Side-chain changes in an antibody Fv designed against a YodC family protein

The target is a YodC family protein from Gammaproteobacteria.

Target sequence: MSVKFKDGTVVKLKSGGPDMTVNSYSSAYDLYLCRWFVSGEIKDEPFKEAELEEVSRKEVSLSVNQSLADY

Starting Fv, with each chain numbered sequentially: VH: EVQLVESGGGLVQPGGSLRLSCAASGFSISYRATHWVRQAPGKGLEWVASILAGYGITSYADSVKGRFTISADTSKNTAYLQMNSLRAEDTAVYYCARENWDVDPYGIVSYFLDYWGQGTLVTVSS VL: DIQMTQSPSSLSASVGDRVTITCRASQSIGNGLAWYQQKPGKAPKLLIYSASNLQSGVPSRFSGSRSGTDFTLTISSLQPEDFATYYCQQFNDSLLKITFGQGTKVEIK

Modelled complex:
């Protein structure tokens, strides 16, 4: 049985709401502990897999085609 | 602020019944397990039961299986311990506690009780 | 079932002493051990979780460590308010059960 969201994955509730970071998965309860900010405070709550969807992050892809010369 | 407040302790005869309440505030008992832990006079801590109310997941110590039932009313954010067929050895202070967990650097989850109530005394005596 | 063997059962020490308390698990539990302090007439208070993580508001003289299945709670410089009984705790995630060590009573000389 594989874990759908690895630690550090950014998720959100399928119903809406803030982006959250997966802290960990509990195999004992089949729940994900998620963390997010509300008004500068860290909040955390566990959620079922079925409540969550992964947020696709845009990555800034830099194409580095040159060697940097050491001095 | 996270709080847990136990109530319902008292004096009861052997074979009797008692229901304890654990009123929680500052978090939802639906998604964090609530535990009952007892301590007989002069003795150590003994885990009794747990409930994860949102999933209806319960667990019991062998010493209380078949006699105690843990339950919850999520609309009141309150867990209950129904204690039947009480015995002298059930005499203890009963605490309720909130479960939390965290992950270690190797990805292993550990579980602990980060908030405790003040306890309620149950005395089973003739 | 996972057994927790806590030692010593009691100890006496002076203010300023370094105190160590140990728990041994009967099998590997990773870092899945917590430490609690309980003063007479009070509820237990979480000190350390995940073997070595200090709970918020706990003085830095408390620390926890692990070597294999051996876990240690250390008080680096014992204070008069540290008179208490200390318990270790593990959680069996297959059975959803908690086991506490039998406790260590720390007395201040």
């Amino acid at each position: 049985m594989s874990v759908k969201f690895k630690d550090g994955t950014v998720v959100k509730l399928k119903s809406g709401g803030p982006d959250m970071t997966v802290n960990s998965y509990s195999s004992a309860y089949d729940l994900y502990l998620c963390r997010w900010f509300v008004s500068g405070e860290i909040k955390d709550e566990p959620f079922k897999e079925a409540e969550l969807e992964e947020v696709s992050r845009k990555e800034v892809s830099l194409s580095v085609n040159q060697s940097l010369a050491d001095y | 602020e996270v709080q847990l407040v136990e109530s319902g302790g008292g004096l009861v005869q052997p074979g009797g019944s008692l229901r304890l309440s654990c009123a929680a505030s500052g978090f939802s008992i639906s998604y964090r397990a609530t535990h009952w832990v007892r301590q007989a006079p002069g003795k150590g801590l003994e885990w009794v039961a747990s409930i994860l109310a949102g999933y209806g997941i319960t667990s019991y110590a062998d010493s209380v299986k078949g006699r105690f039932t843990i339950s919850a009313d999520t609309s009141k954010n309150t867990a209950y311990l129904q204690m039947n067929s009480l015995r002298a050895e059930d005499t203890a202070v009963y605490y309720c506690a909130r479960e939390n967990w965290d992950v270690d650097p190797y990805g292993i989850v550990s579980y602990f009780l980060d908030y405790w109530g003040q306890g309620t005394l149950v005395t089973v005596s003739s | 079932d996972i057994q927790m063997t806590q030692s010593p059962s009691s100890l006496s020490a002076s203010v300023g002493d370094r105190v160590t308390i140990t728990c041994r698990a009967s099998q590997s539990i990773g870092n899945g051990l917590a430490w609690y302090q309980q003063k007479p007439g009070k509820a237990p208070k979480l000190l350390i979780y995940s073997a070595s993580n200090l709970q918020s508001g706990v003085p830095s003289r408390f620390s926890g460590s692990r070597s294999g299945t051996d876990f240690t709670l250390t008080i680096s410089s014992l204070q008069p308010e540290d008179f208490a009984t200390y318990y270790c705790q593990q959680f069996n995630d297959s059975l959803l059960k908690i086991t506490f060590g039998q406790g260590t009573k720390v007395e201040i000389k």

All structures and binding outcomes here are computed predictions, not experimental measurements.

Mutant 1. The change is light-chain D93S, at a CDR-L3 aspartate that rests against A28 in a target loop. The predicted effect is that binding stays about the same, so the starting Fv remains the working design. Serine still reaches A28. A methyl side chain offers no partner for a charge, which may be why the carboxylate is dispensable.

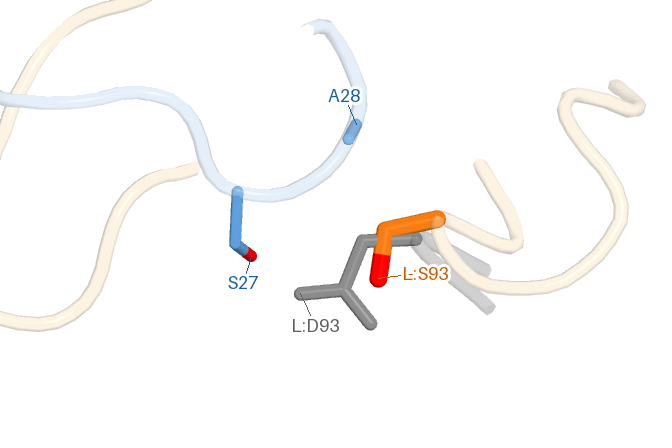
Light-chain D93S beside target S27 and A28, with the old side chain in gray, the new one in orange and target residues in blue. Each close-up shows one of several predicted models, with close polar atoms joined by dashes; the description keeps to bonds found in a majority of the models.

Mutant 2. Light-chain F91S replaces a CDR-L3 phenylalanine that also lies against target A28. On this prediction, the change would make binding stronger, and the mutant becomes the working design. The serine has no steady contact with the target, but the pose shifts. Heavy-chain Y31 gains packing on target L31 and a hydrogen bond to target K48, and the heavy-chain S28 backbone bonds to target E45. Packing is lost between heavy-chain Y111 and target S26, and between light-chain L96 and target A28. Removing the bulky ring probably lets the Fv settle with CDR-H1 better engaged.

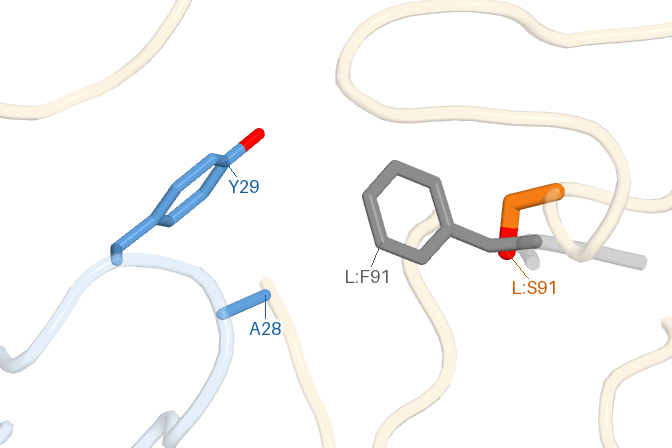
Light-chain F91S, shown with target A28 and Y29.

Mutant 3. Heavy-chain Y31R, Y55R and Y111A replace three tyrosines. Y31, in CDR-H1, touches target L31, P46 and K48, with a hydrogen bond to the lysine. Y55, in CDR-H2, bonds to the target Y29 backbone and packs against target Y29, L31 and K48. Y111, in CDR-H3, bonds to target S26 and leans on Y29. Relative to the working design, the predicted interaction is neither stronger nor weaker, and the changes are dropped. Heavy-chain R31 forms salt bridges with target E45 and E51, while heavy-chain R55 keeps the backbone bond and pairs with target D30. The alanine makes no lasting contact. The new charge pairs may simply offset the lost aromatic packing.

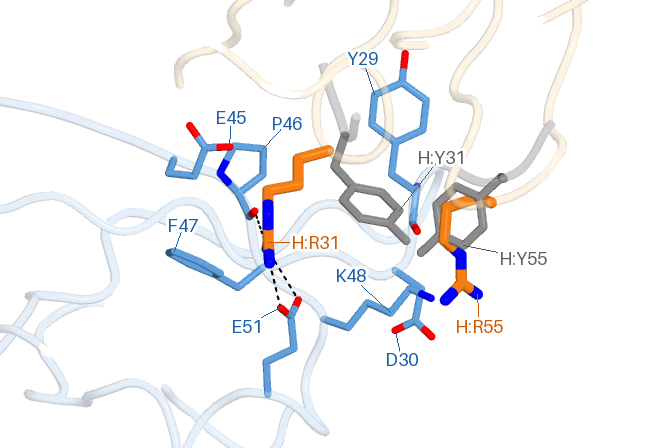
Heavy-chain Y31R and Y55R among target Y29, D30, E45, P46 and E51.

Mutant 4. Heavy-chain Y55F removes the hydroxyl from the tyrosine that bonds to the target Y29 backbone. The likely effect, as modelled, is that binding gets weaker, so the tyrosine stays. Phenylalanine still lies against target L31 and K48 but loses both the hydrogen bond and the packing on Y29. In this pose, the position appears to benefit from a donor that can reach the target backbone.

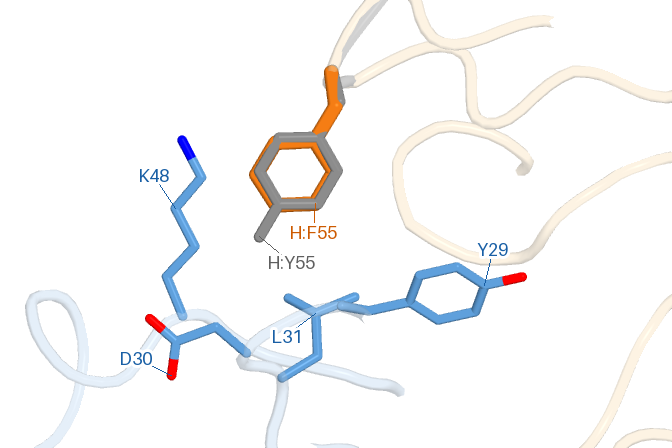
Heavy-chain Y55F with target Y29, L31 and K48.

Mutant 5. Heavy-chain E99D shortens a CDR-H3 glutamate that touches target Y29 and hydrogen bonds to it. On this prediction, the change would make binding much weaker, and it is discarded. The complex cannot be modelled with confidence, so the aspartate's contacts are unknown. Since the charge is unchanged, reach is the likely issue: a side chain one methylene shorter may fall short of the tyrosine.

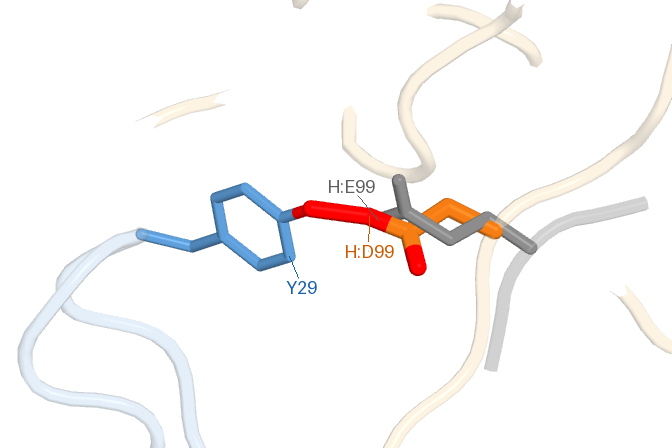
Heavy-chain E99D next to target Y29.

Mutant 6. Heavy-chain V109I enlarges a CDR-H3 valine that contacts target S26. Compared with the working design, the predicted interaction is essentially unchanged, and valine is kept. Isoleucine spreads across target strand residues S24, S26 and L33, and heavy-chain V103 picks up target N23. However, heavy-chain S28 loses its bond to target E45, and heavy-chain Y55 no longer packs against target Y29. The gains and losses seem to cancel.

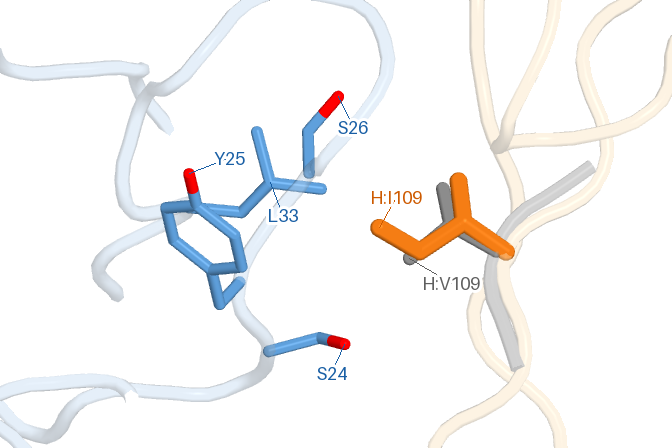
Heavy-chain V109I near target S24, S26 and L33, with the earlier binder superimposed on the mutant's pose.

Mutant 7. The heavy-chain changes are R32Q, R98S and V109H. R32, in CDR-H1, forms salt bridges with target D44 and E45, bonds to the D44 backbone and lies against P46. In CDR-H3, R98 only grazes target D44, and V109 contacts target S26. The predicted effect is that binding gets much weaker, and the working design stands. No reliable pose emerges. Removing two positive charges beside an acidic stretch of the target is a plausible cause, although the histidine could also contribute.

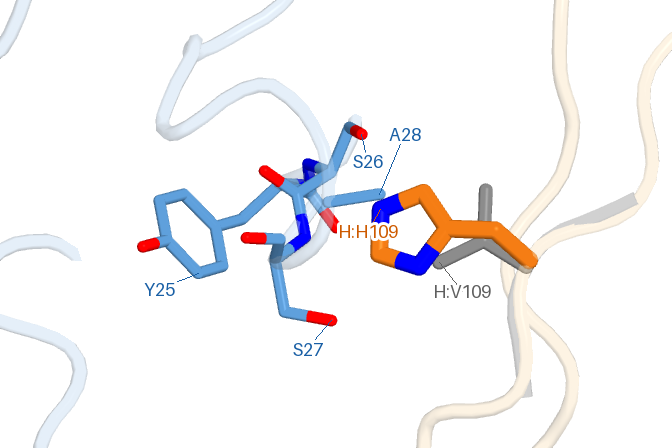
Heavy-chain V109H near target S26 and S27, with the mutant superimposed on the working design's pose.

Mutant 8. Heavy-chain S28Y and Y111D are combined with light-chain L96R. Heavy-chain S28 bonds to target E45 through its backbone, and Y111 bonds to target S26. Both Y111 and light-chain L96, in CDR-L3, sit against target Y29. On this prediction, the changes would weaken binding greatly, and none is retained. The placement of the Fv is uncertain. Alanine at heavy-chain 111 is tolerated in mutant 3, so losing that ring is probably not the whole explanation. Placing two charges beside target Y29 may be the greater cost, but no change is isolated.

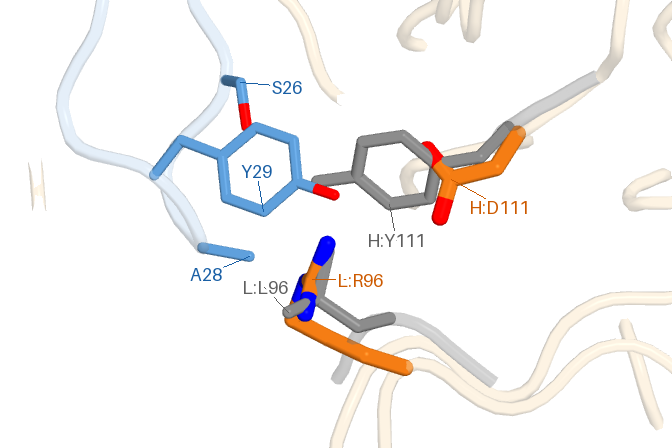
Light-chain L96R and heavy-chain Y111D around target S26, A28 and Y29, with the mutant overlaid on the working design's pose.

Mutant 9. Heavy-chain L52K replaces a CDR-H2 leucine that packs against target Y29. Relative to the working design, the change makes the predicted interaction far weaker, so leucine is kept. The model yields no trustworthy arrangement of the complex. The leucine probably forms part of a nonpolar wall around the tyrosine ring, where a lysine would have to give up water without finding a compensating charge.

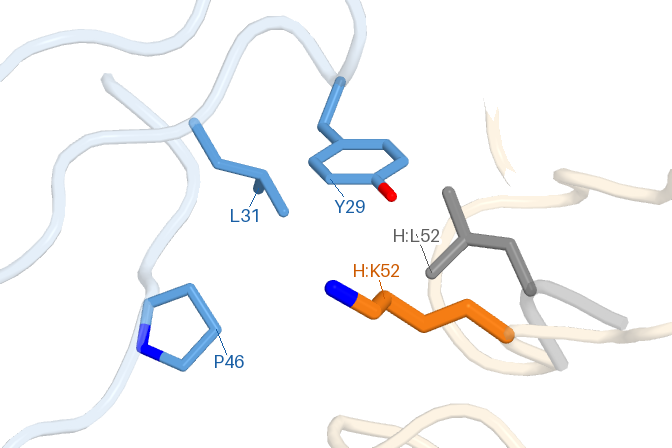
Heavy-chain L52K with target Y29, L31 and P46.

Mutant 10. Heavy-chain Y31N, Y55K and Y111H revisit the three tyrosines, which respectively contact the target's L31, P46 and K48 patch, its Y29 backbone and neighboring side chains, and its S26 and Y29. The computed effect is that binding gets stronger, and all three changes enter the working design. The asparagine still touches target L31 and P46 and bonds to the P46 backbone. The lysine preserves the bond to the target Y29 backbone, while the histidine stays against Y29 but loses the bond to S26. The heavy-chain G54 backbone gains a bond to target K48, and heavy-chain V109 loosens from target S26. Slimmer polar side chains may fit the target backbone better here, though the gain belongs to the set.

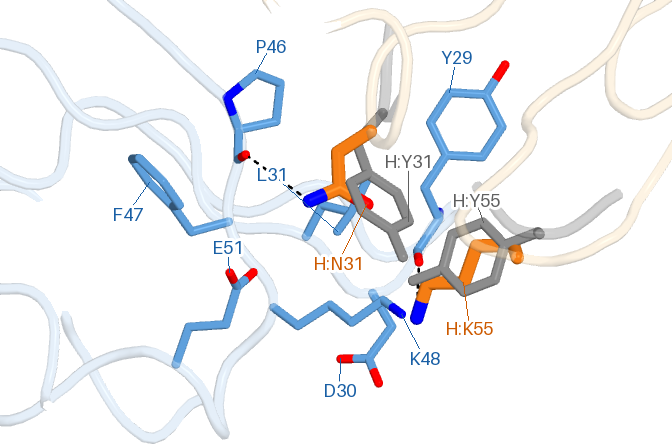
Heavy-chain Y31N and Y55K with target Y29, L31, P46 and K48.

Mutant 11. Heavy-chain R32G and V103L accompany light-chain L96G. R32 pairs with target D44 and E45, V103 in CDR-H3 rests on target S24, and L96 touches target Y29. On this prediction, the changes would make binding much weaker, and they are set aside. No dependable pose is found. The glycines remove the arginine's charge and some of the cover over target Y29, and may also loosen their loops. As in mutant 7, the loss of heavy-chain R32 is a suspect but is not tested alone.

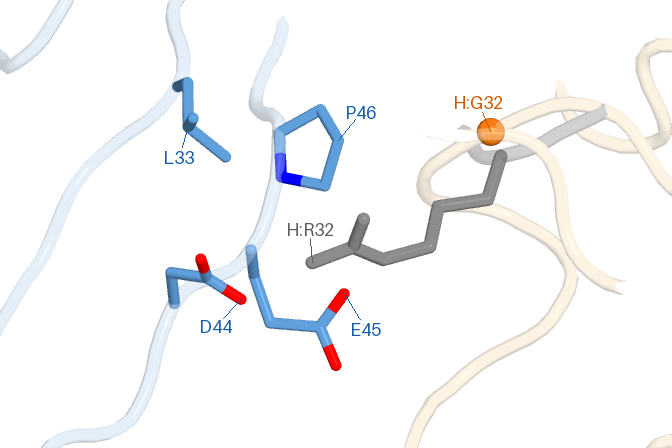
Heavy-chain R32G opposite target D44, E45 and P46, with the mutant placed on the working design's pose.

Mutant 12. The heavy-chain changes are F27L, S28A and V103Y. In CDR-H1, F27 brushes target E45 and the S28 backbone bonds to it, while V103 contacts target S24. Against the working design, the predicted interaction is far weaker, and the mutant is not carried forward. The pose is too uncertain to assign contacts. Tyrosine may be too large for the space beside the target strand, which would also fit the leucine in mutant 11, but the CDR-H1 changes could be responsible instead.

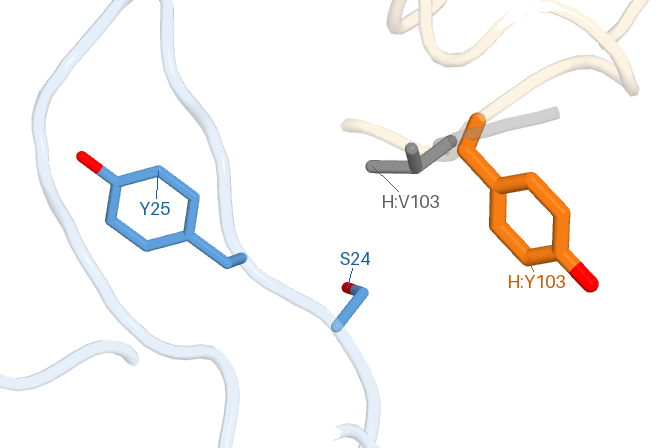
Heavy-chain V103Y beside target S24 and Y25, with the mutant superimposed on the working design's pose.

Mutant 13. Heavy-chain F27I, S28G and N31L all fall in CDR-H1. F27 and S28 meet target E45, and N31 touches target L31 and P46 and bonds to the P46 backbone. The expected effect is that binding gets weaker, so the working design is unchanged. Positions 27 and 28 lose steady contact. The new leucine extends its packing to target F47 and K48, but its side chain cannot hydrogen bond. Heavy-chain R32 loses its salt bridge to target D44, while heavy-chain K55 gains one to target D30. The added nonpolar contact apparently does not repay the polar contacts lost along this loop.

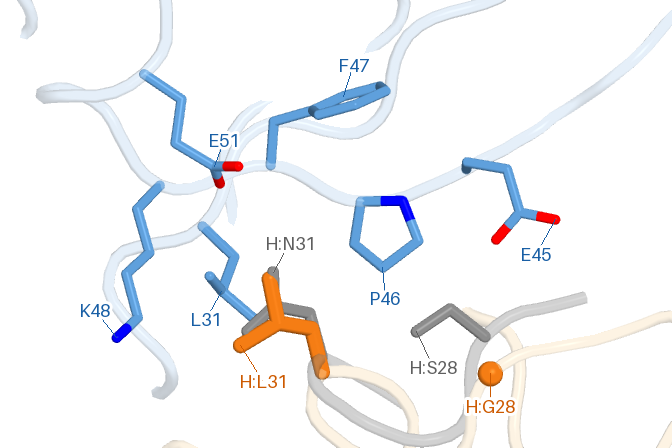
Heavy-chain N31L and S28G with target L31, E45, P46, F47 and K48.

Mutant 14. Heavy-chain K55F replaces the lysine that bonds to the target Y29 backbone and touches target L31. On this prediction, the change would make binding weaker, and lysine is retained. The ring lies against target L31 and K48, and heavy-chain V109 regains its packing on target S26, but the backbone bond is gone. The parallel with mutant 4 suggests that this bond is worth keeping when nothing else changes.

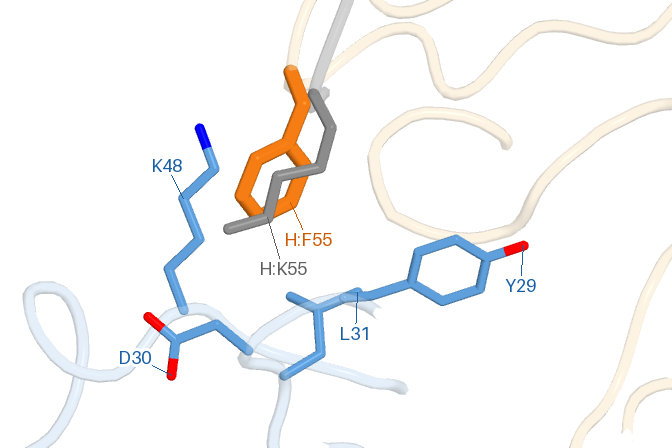
Heavy-chain K55F with target Y29, L31 and K48.

Mutant 15. Heavy-chain K55F is combined with heavy-chain V109I and H111Y. K55 bonds to the target Y29 backbone, V109 has only marginal contact with target S26 and S27, and H111 rests on target Y29. Relative to the working design, these changes make the predicted interaction stronger, and the mutant takes its place. The pose shifts. The phenylalanine now reaches target P46 as well as L31 and K48, the isoleucine covers target S24, S26 and L33, and the restored tyrosine bonds to target S26. Heavy-chain I57 gains packing on target Y29, and heavy-chain W101 bonds to target D44. Heavy-chain N31 trades target L31 and the P46 backbone bond for contact with E45, and heavy-chain S28 loses its bond to E45. Neither phenylalanine nor isoleucine helps as a single change in earlier designs, so the benefit probably comes from how the three fit together in the shifted pose.

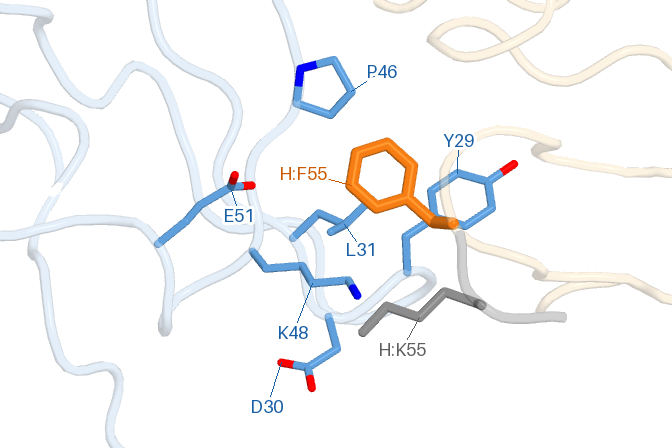
Heavy-chain K55F with target Y29, L31, P46 and K48.

Mutant 16. Light-chain N92D adds a negative charge at a CDR-L3 position with no steady target contact. The predicted effect is that binding gets neither stronger nor weaker, and asparagine stays. The aspartate also makes no lasting contact, which likely explains the tolerance. Neighboring light-chain D93 gains packing and a hydrogen bond with target S26, without evident benefit.

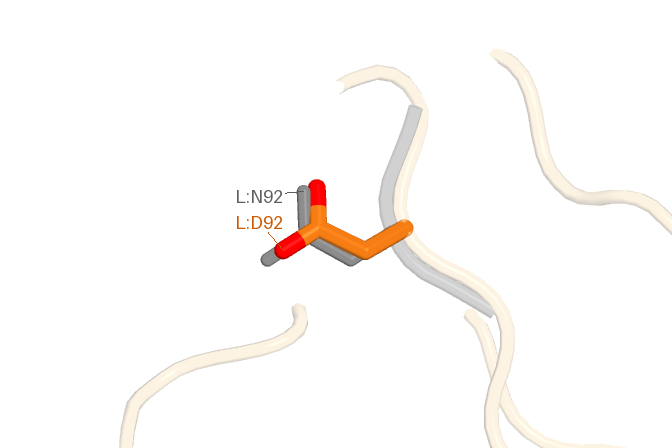
Light-chain N92D, with no target residue near enough to be drawn.

Mutant 17. Heavy-chain I57L exchanges a CDR-H2 isoleucine, which packs against target Y29, for its isomer. On this prediction, the change would make binding much weaker, and it is not adopted. Leucine fails to hold the contact, and the pose moves. Heavy-chain F55 loses target P46, and heavy-chain W101 loses its bond to target D44. Heavy-chain N31 and R32 recover earlier contacts, evidently without compensating. Since size and polarity are alike, the branching of isoleucine probably matters for the fit against target Y29.

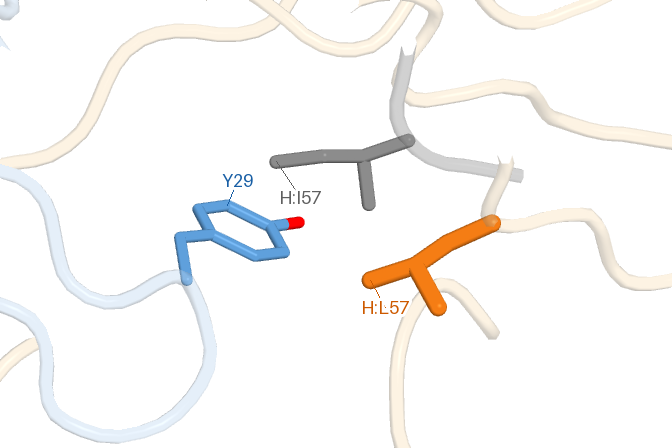
Heavy-chain I57L next to target Y29.

The best design overall is mutant 15, which carries heavy-chain Y31N, Y55F and V109I and light-chain F91S relative to the start. It is predicted to bind far more strongly than the starting Fv, and its interface is modelled with confidence.

Final Fv: VH: EVQLVESGGGLVQPGGSLRLSCAASGFSISNRATHWVRQAPGKGLEWVASILAGFGITSYADSVKGRFTISADTSKNTAYLQMNSLRAEDTAVYYCARENWDVDPYGIISYFLDYWGQGTLVTVSS VL: DIQMTQSPSSLSASVGDRVTITCRASQSIGNGLAWYQQKPGKAPKLLIYSASNLQSGVPSRFSGSRSGTDFTLTISSLQPEDFATYYCQQSNDSLLKITFGQGTKVEIK

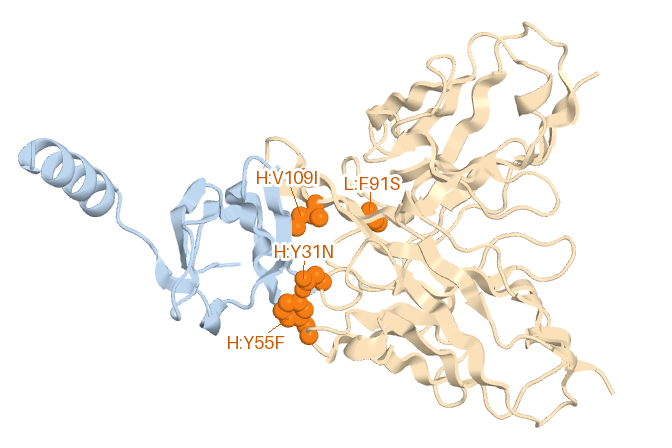
The final complex, with the target in pale blue, the binder in pale orange and side chains that differ from the start as orange spheres.

The predictions favor, above all, a closely fitted pocket around target Y29. Heavy-chain L52 and I57 supply nonpolar packing, E99 supplies a hydrogen bond at full glutamate length, and Y111 adds a ring that also bonds to target S26. A charge at 52, a shorter acid at 99 and different branching at 57 are each strongly disfavored, whereas 111 is more forgiving.

Along target D44 to P46, the predictions favor heavy-chain R32 facing the acidic residues, supported by N31 and the ring of W101, although the evidence for the arginine comes from combined changes. Heavy-chain 55 prefers a donor for the target Y29 backbone in the earlier poses, and phenylalanine against target L31, P46 and K48 is favored only together with heavy-chain I109 and Y111. On the target strand surface around S24, S26 and L33, the favored side chains are compact and aliphatic, as in heavy-chain V103 and I109. In the light chain, a small residue at 91 is preferred to phenylalanine, 92 and 93 tolerate the polar swaps tried, and leucine is the safer choice at 96. Extra salt bridges or broader packing bring no predicted gain when they come at the expense of existing contacts.